A nanobody against a HicA family toxin

The target is an addiction module toxin of the HicA family, possibly one domain of it: MPKLKRISGEEAIKRLEKLGFKQIRRRGSHVVLKKQTSEGEIGCVVPLHKELAIGALRGILKQAKLTVEEFSKV

The starting binder is a nanobody, numbered sequentially rather than by an antibody scheme: QVQLVETGGGLVQPGGSLKLSCAASGSIANANAVGWYRQAPGKQRELVATMFIGGATSSEDSVKGRFTISRDNAKNTVYLQMNSLKPEDTAVYYCNALIIRRYIYEYWGQGTQVTVSS

Co-folded model of the target and the binder:
Amino acid sequence: MPKLKRISGEEAIKRLEKLGFKQIRRRGSHVVLKKQTSEGEIGCVVPLHKELAIGALRGILKQAKLTVEEFSKV
Amino acid sequence: QVQLVETGGGLVQPGGSLKLSCAASGSIANANAVGWYRQAPGKQRELVATMFIGGATSSEDSVKGRFTISRDNAKNTVYLQMNSLKPEDTAVYYCNALIIRRYIYEYWGQGTQVTVSS
Repeated sequence: MPKLKRISGEEAIKRLEKLGFKQIRRRGSHVVLKKQTSEGEIGCVVPLHKELAIGALRGILKQAKLTVEEFSKV
Repeated sequence: QVQLVETGGGLVQPGGSLKLSCAASGSIANANAVGWYRQAPGKQRELVATMFIGGATSSEDSVKGRFTISRDNAKNTVYLQMNSLKPEDTAVYYCNALIIRRYIYEYWGQGTQVTVSS
């Protein structure tokens, strides 16, 4: 079972983009991303921390409606 | 429309504790993120702690282990417990809620002053 690693906010954004999310707004402290799906828009927020704790990553994935497996494969 | 009001700031000695409260006029239970920011004189506002949908949290390295974000959905209130306060924690602390729908809705409180001084 793949496990989440601590990664930066910028790395998390790159992975989300590979999974179909687009950056909608970037501020100094965070980025808002959205993805279009057949069931509507999904939005998430990524803090621009140098290192995101595993709990923060899980929270982001919950917003993004992604599994750890999906996120880990990118 | 959501309005956020912070309370609980004040003057405290180094090593002391404060608990900040942020009362919301509308529901923030489903906000994508709620959080606390701070701004020291002459500096840019910085993110201190964030809570996501589902209760997961994140905080800046400089406050990790000392500050804890929490909330009480029944009271529609977000908290920041600040322990082991240092002079460098002196700032105006702002509550923030971010709701992402068709539009991006971002709400800020007026801020509450925290001063850590001998």

The site spans the target's strand residues I24, R25, V32, K34 and G43 to P47, a loop carrying H49, and a helix running through G55, A56, G59, I60 and Q63. At the start, the binder's CDR3 lies against the strands, its CDR2 meets the helix and H49, and N32 in its CDR1 reaches the target's Q63. All structures here are computed models, and every outcome is a prediction drawn from them. Each variant is compared with the baseline, the best design so far.

The first variant combines F52→T in CDR2 with R101→Q in CDR3 and ranks lower. In the baseline, the binder's F52 covers a nonpolar patch formed by the target's P47, A56, G59 and I60, while R101 makes a backbone hydrogen bond to the target's K34. The variant has no reliable pose, but threonine may be too small and polar to cover that patch.

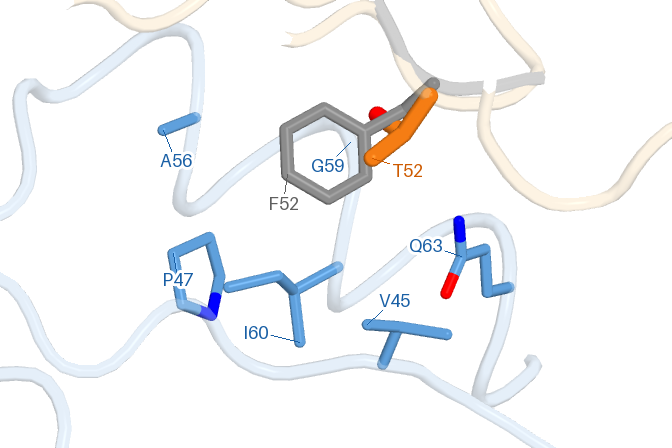
F52→T laid onto the baseline pose near the target's P47, A56, G59 and I60, with the old side chain gray, the new one orange and target residues blue. Throughout, dashed lines are the polar contacts of just the one model drawn; the text counts only contacts that most of the models share.

The CDR2 edits F52→L, I53→L and S58→N are together predicted to boost binding. Leucine 52 covers the same patch as phenylalanine, and position 53 stays peripheral. Serine 58 offered a hydrogen bond to the target's H49. Asparagine keeps it, rests against the target's H49, L52 and A56, and bonds to the backbone of E51 and A53. An amide can both donate and accept hydrogen bonds, which suits an exposed loop backbone. The binder's T50 also gains contacts with the target's P47 and H49. N58 is a plausible source of the gain, though it is not isolated, and all three edits enter the baseline.

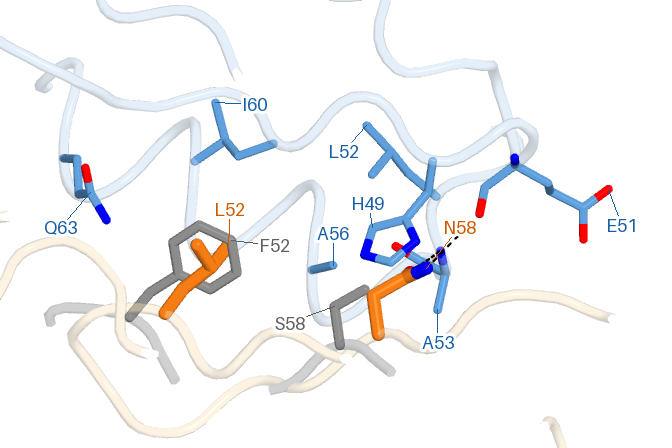
F52→L and S58→N with the target's H49, E51, L52, A53, A56 and I60.

Pairing T50→N with R102→E brings a large predicted loss. The binder's T50 lay against the target's P47 and hydrogen-bonded to H49, a dual role suited to its methyl and hydroxyl groups. R102 bonded to the target's K34 through its backbone, which glutamate could also do in principle. With no dependable pose, the cause remains open.

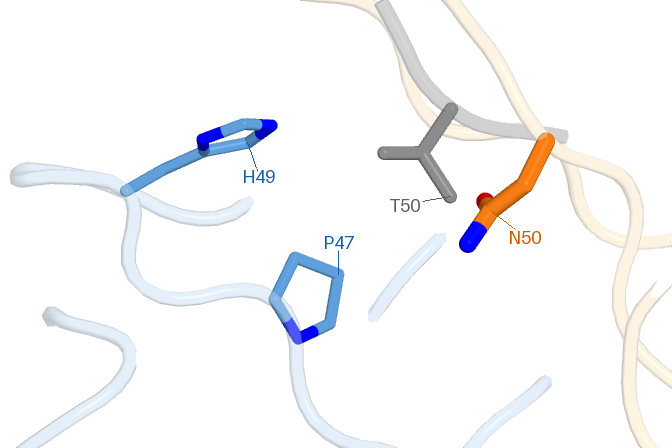
T50→N beside the target's P47 and H49.

With A56→S and I104→S, the design ranks far lower. The binder's A56 only grazed the target's helix, whereas I104 nestled among the target's I24, R25 and V32. The model cannot place this variant with confidence, but losing so much nonpolar surface at 104 seems the likelier cause.

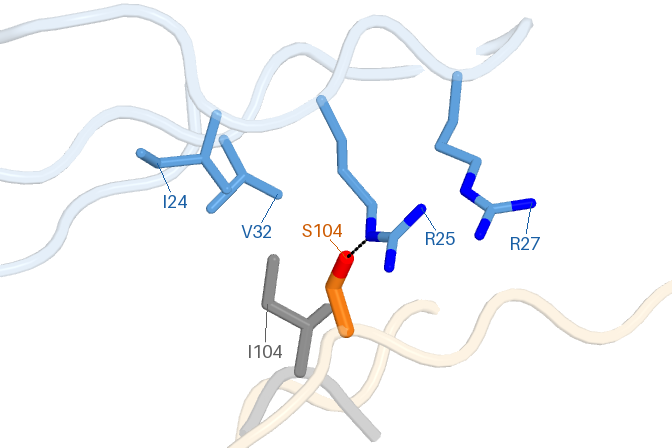
I104→S with the target's I24, R25, R27 and V32.

L52→S and R102→D are predicted to diminish binding sharply, and no clear pose emerges. Serine would leave the target's patch around P47 and I60 largely uncovered. Aspartate reverses the charge at 102, where the baseline's contact with the target's K34 uses the backbone. Either edit could contribute.

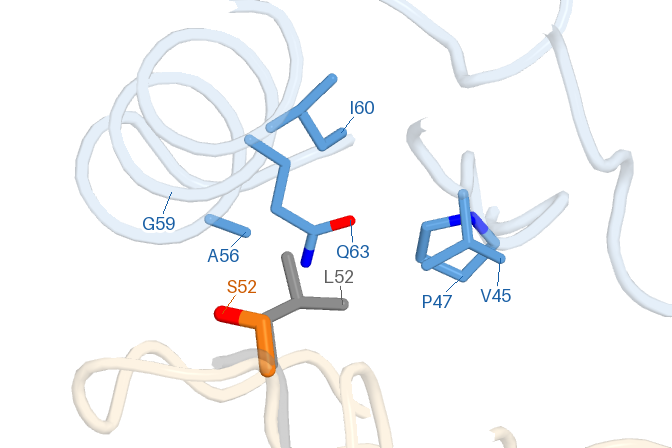
L52→S laid onto the baseline pose near the target's P47, A56, G59 and I60.

The next variant carries N32→K and I100→V, which are predicted to be very harmful. The binder's N32 engaged the target's Q63 through both backbone and side chain, and I100 sat on the target's V32, C44 and V45. Lysine cannot reproduce an amide's pairing, and valine has a shorter reach, although the pose is too uncertain to confirm either explanation.

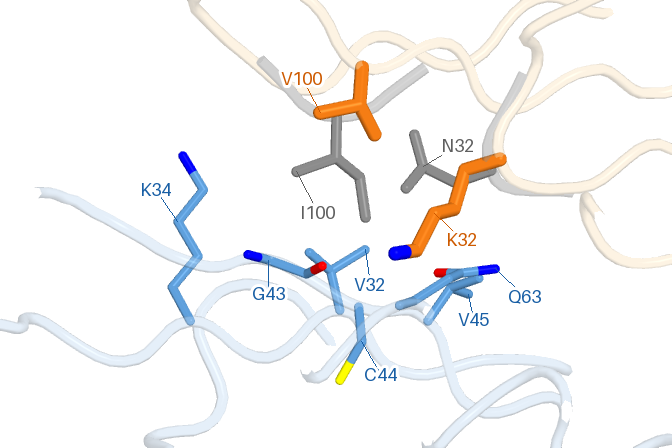
I100→V and N32→K laid onto the baseline pose near the target's V32, C44, V45 and Q63.

Combining S59→D, I100→Y and R101→L gives a large predicted loss. The binder's S59 only brushed the target's H49, and R101 reached K34 by its backbone. Tyrosine at 100 would put a bulky, polar-tipped ring where isoleucine fits against the strands. That is a possible cause, but no trustworthy pose is available to show it.

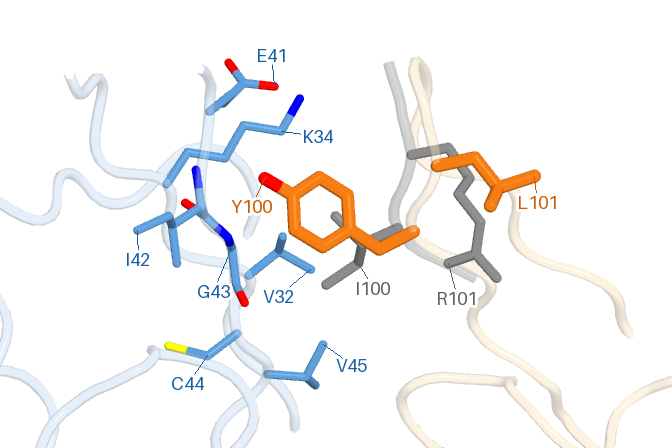
I100→Y and R101→L with the target's V32, K34, G43, C44 and V45.

L53→I, which restores the starting residue, and I104→T together rank lower. Isoleucine 53 now leans on the target's Q63, while the binder's N32 loses its hydrogen bonds to that residue. Threonine 104 keeps contact with the target's R25 but gives up I24 and V32. It shares isoleucine's branching, yet apparently lacks the nonpolar bulk to span this surface.

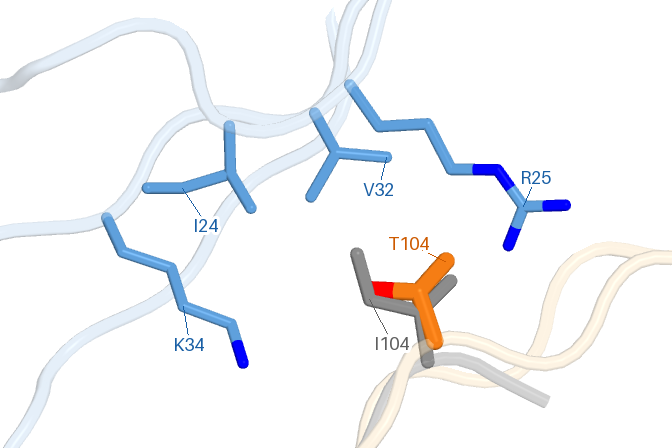
I104→T beside the target's I24, R25, V32 and K34.

A variant with T50→Y and I100→Y ranks far below the baseline and has no settled pose. Both edits install large rings in place of compact, branched side chains, one against the target's P47 and H49 and the other against V32, C44 and V45. Crowding is a reasonable guess at either site.

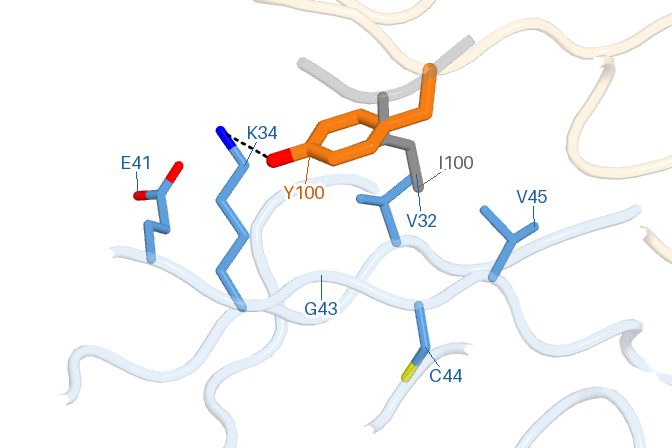
I100→Y with the target's V32, G43, C44 and V45.

N58→L with I100→F is predicted to diminish binding. The pose shifts, and phenylalanine keeps isoleucine's contacts while adding the target's G43, so a ring can fit at 100. Leucine 58 touches the target's P47 and H49, but its side chain cannot form hydrogen bonds, and the links to H49 and the backbone of E51 and A53 disappear. The added nonpolar contact seems not to repay them.

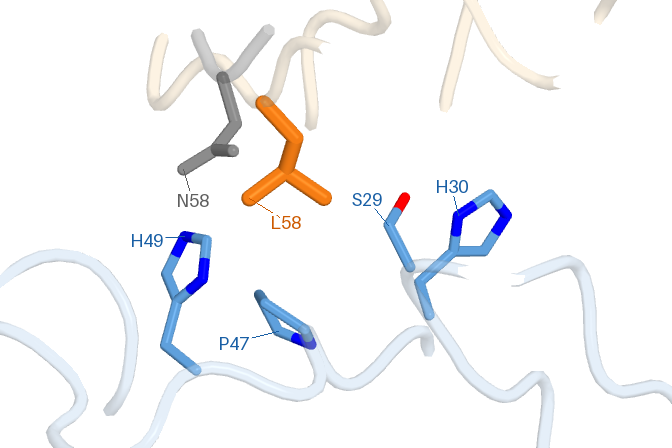
N58→L near the target's S29, H30, P47 and H49, with the old binder laid onto the new pose.

T50→L and A56→T amount to a predicted loss. The binder's T56 gains a hydrogen bond to the backbone of the target's G55. Leucine 50, however, leaves the target's P47 and H49 for H30, and the binder's Y37 loses its bond to H30. The new bond at the helix may be outweighed by this disturbance.

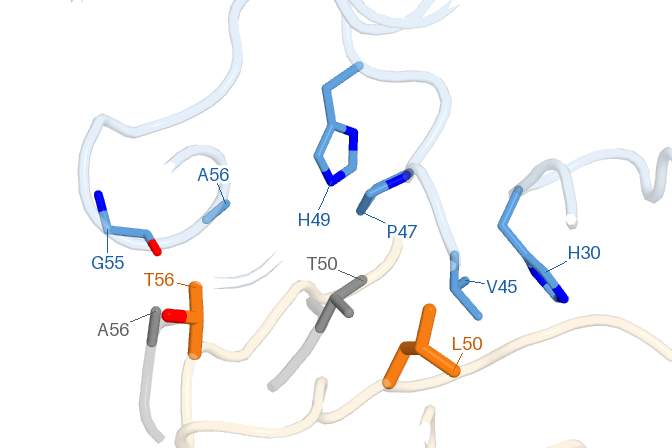
A56→T and T50→L with the target's H30, P47, H49, G55 and A56.

Together, L53→N, R102→F and I104→L are predicted to be very harmful. The binder's L53 had little contact with the target, R102 bonded to K34 through its backbone, and leucine retains the nonpolar character that I104 presented to I24 and V32. These contacts do not explain so large a loss, and the variant cannot be placed reliably.

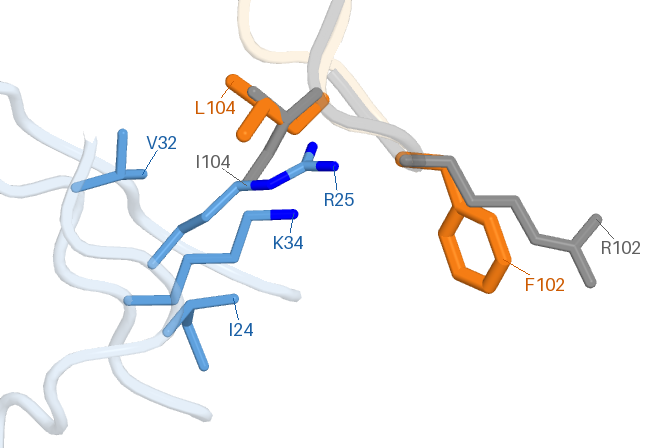
I104→L and R102→F beside the target's I24, R25, V32 and K34.

N32→T plus L52→Y ranks far lower, with an uncertain pose. Threonine may be too short to keep the side-chain bond to the target's Q63. Phenylalanine fitted at 52 in the starting design, so if tyrosine is at fault, its hydroxyl is a likelier problem on that nonpolar patch than its ring.

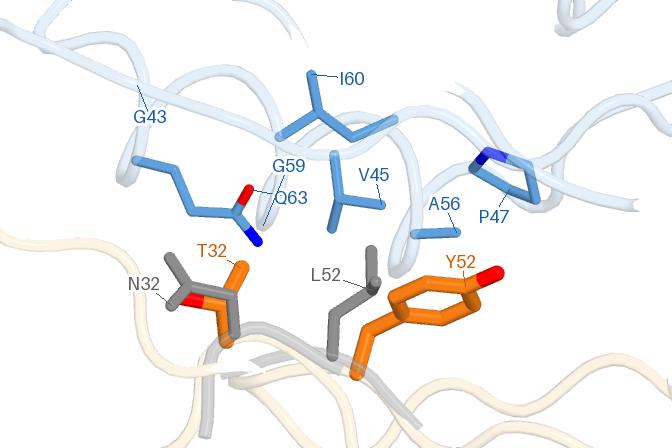
L52→Y and N32→T with the target's P47, A56, G59, I60 and Q63.

For N32→L and E106→Y, the result is a large predicted loss. Leucine removes the amide that bonded to the target's Q63, and tyrosine removes the charge that formed salt bridges with the target's R25 and R27. The model finds no convincing pose, perhaps because polar anchors on both sides of the site go at once.

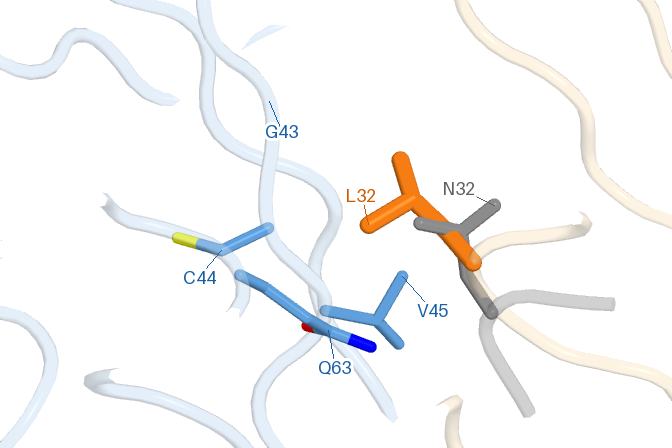
N32→L near the target's G43, C44, V45 and Q63.

The CDR3 edits L98→I and E106→D are predicted to be helpful. Position 98 trades the target's V32 for H30 and keeps V45. The shorter aspartate retains the salt bridge to the target's R27 but not to R25. Elsewhere, the binder's A33, L47 and I100 gain contact with the target's V45, P47 and G43 respectively, suggesting a closer overall fit. Both edits are carried forward.

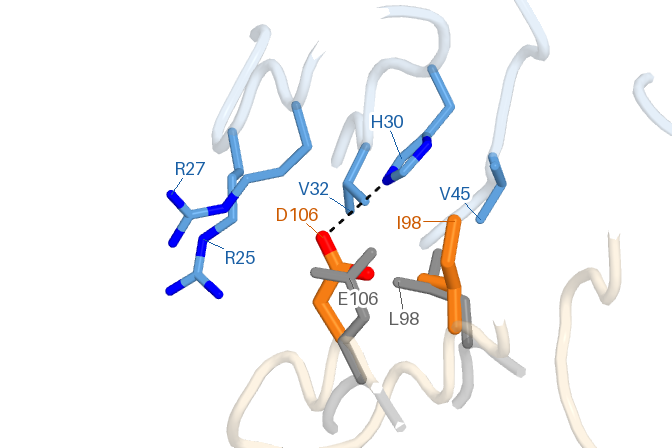
L98→I and E106→D with the target's R25, R27, H30, V32 and V45.

N58→D with I104→S is predicted to diminish binding greatly. Aspartate still bonds to the target's H49 but loses the backbone of E51 and A53, plausibly because it lacks asparagine's hydrogen-bond donor. The binder's T50 and E60 also lose their bonds to H49. Serine 104 keeps a backbone bond to the target's R25 while giving up the packing against I24, R25 and V32. Both ends of the interface thus lose contacts.

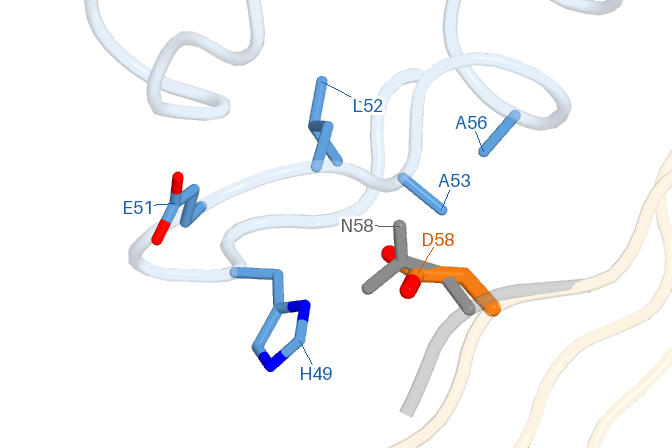
N58→D beside the target's H49, E51, L52, A53 and A56.

I99→W and R101→G yield a predicted gain. Neither residue at 99 has a lasting contact with the target, and glycine keeps the backbone bond to the target's K34, so that bond needs no side chain at 101. The binder's I104 gains contact with K34, while I98 loses V45. The contacts do not clearly explain the gain, though glycine may let CDR3 settle differently. Both edits join the baseline.

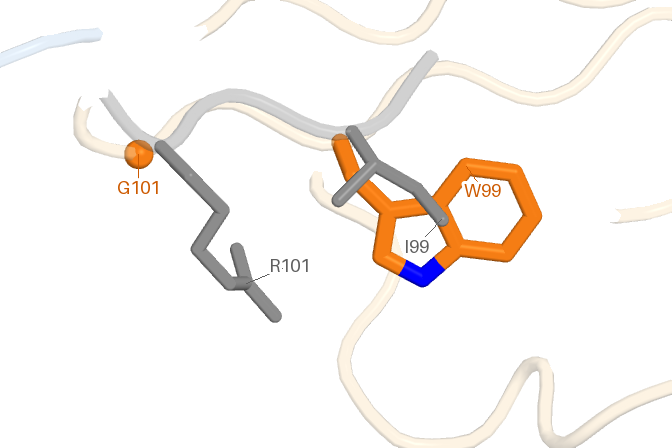
R101→G and I99→W, with no target residue close enough to be drawn.

With L52→T and D106→W, the design ranks far lower and lacks a credible pose. In this baseline the binder's D106 hydrogen-bonds to the target's H30, and tryptophan replaces that small acid with a bulky ring. Threonine at 52 would again cover less of the target's nonpolar patch.

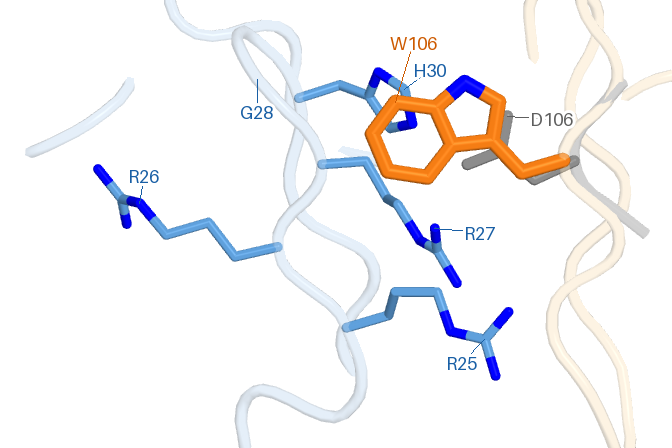
D106→W laid onto the baseline pose near the target's R25, R27 and H30.

L52→Y and D106→Y are predicted to be very harmful. One brings a hydroxyl to the target's patch around P47 and I60, and the other removes the acid beside H30 and the nearby arginines. The pose is unresolved, so their shares of the loss are unknown.

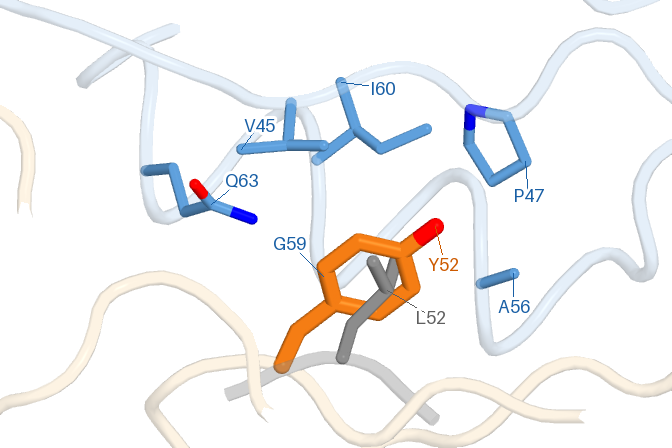
L52→Y with the target's P47, A56, G59 and I60.

The best design carries F52→L, I53→L, S58→N, L98→I, I99→W, R101→G and E106→D. It ranks far higher than the start, with moderate confidence in its predicted interface.

Its sequence is: QVQLVETGGGLVQPGGSLKLSCAASGSIANANAVGWYRQAPGKQRELVATMLLGGATNSEDSVKGRFTISRDNAKNTVYLQMNSLKPEDTAVYYCNAIWIGRYIYDYWGQGTQVTVSS

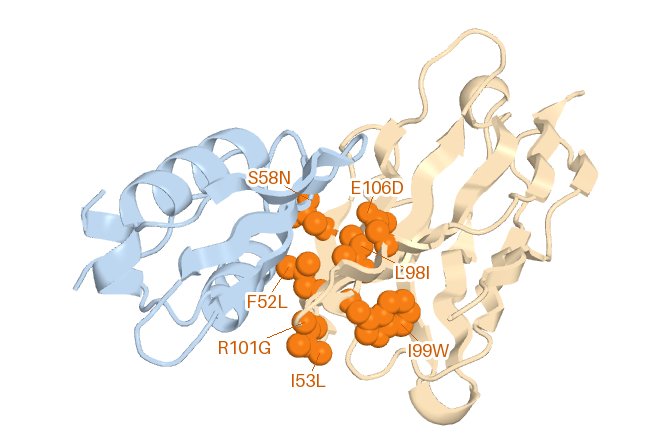
The final complex, with the target pale blue, the binder pale orange and the side chains that differ from the start as orange spheres.

Because edits always came in groups, preferences at single positions are inferences. The predictions favor a binder that covers the target's nonpolar surfaces with leucine or phenylalanine at 52, against P47 and the helix, and isoleucine at 100 and 104, against the strands. Around these they favor well-matched polar groups: T50 and E60 at the target's H49, N58 at H49 and the adjoining loop backbone, N32 at the target's Q63, and an acid at 106 near the target's R27 and H30. At 101, the backbone bond to the target's K34 is possible with glycine alone.

The predictions disfavor small polar residues at 52 or 104, tyrosine at 52 or 100, aromatic rings at 106, and replacing N32, T50 or N58. Every variant that replaced R102 also ranks far lower, for reasons its contacts leave unexplained.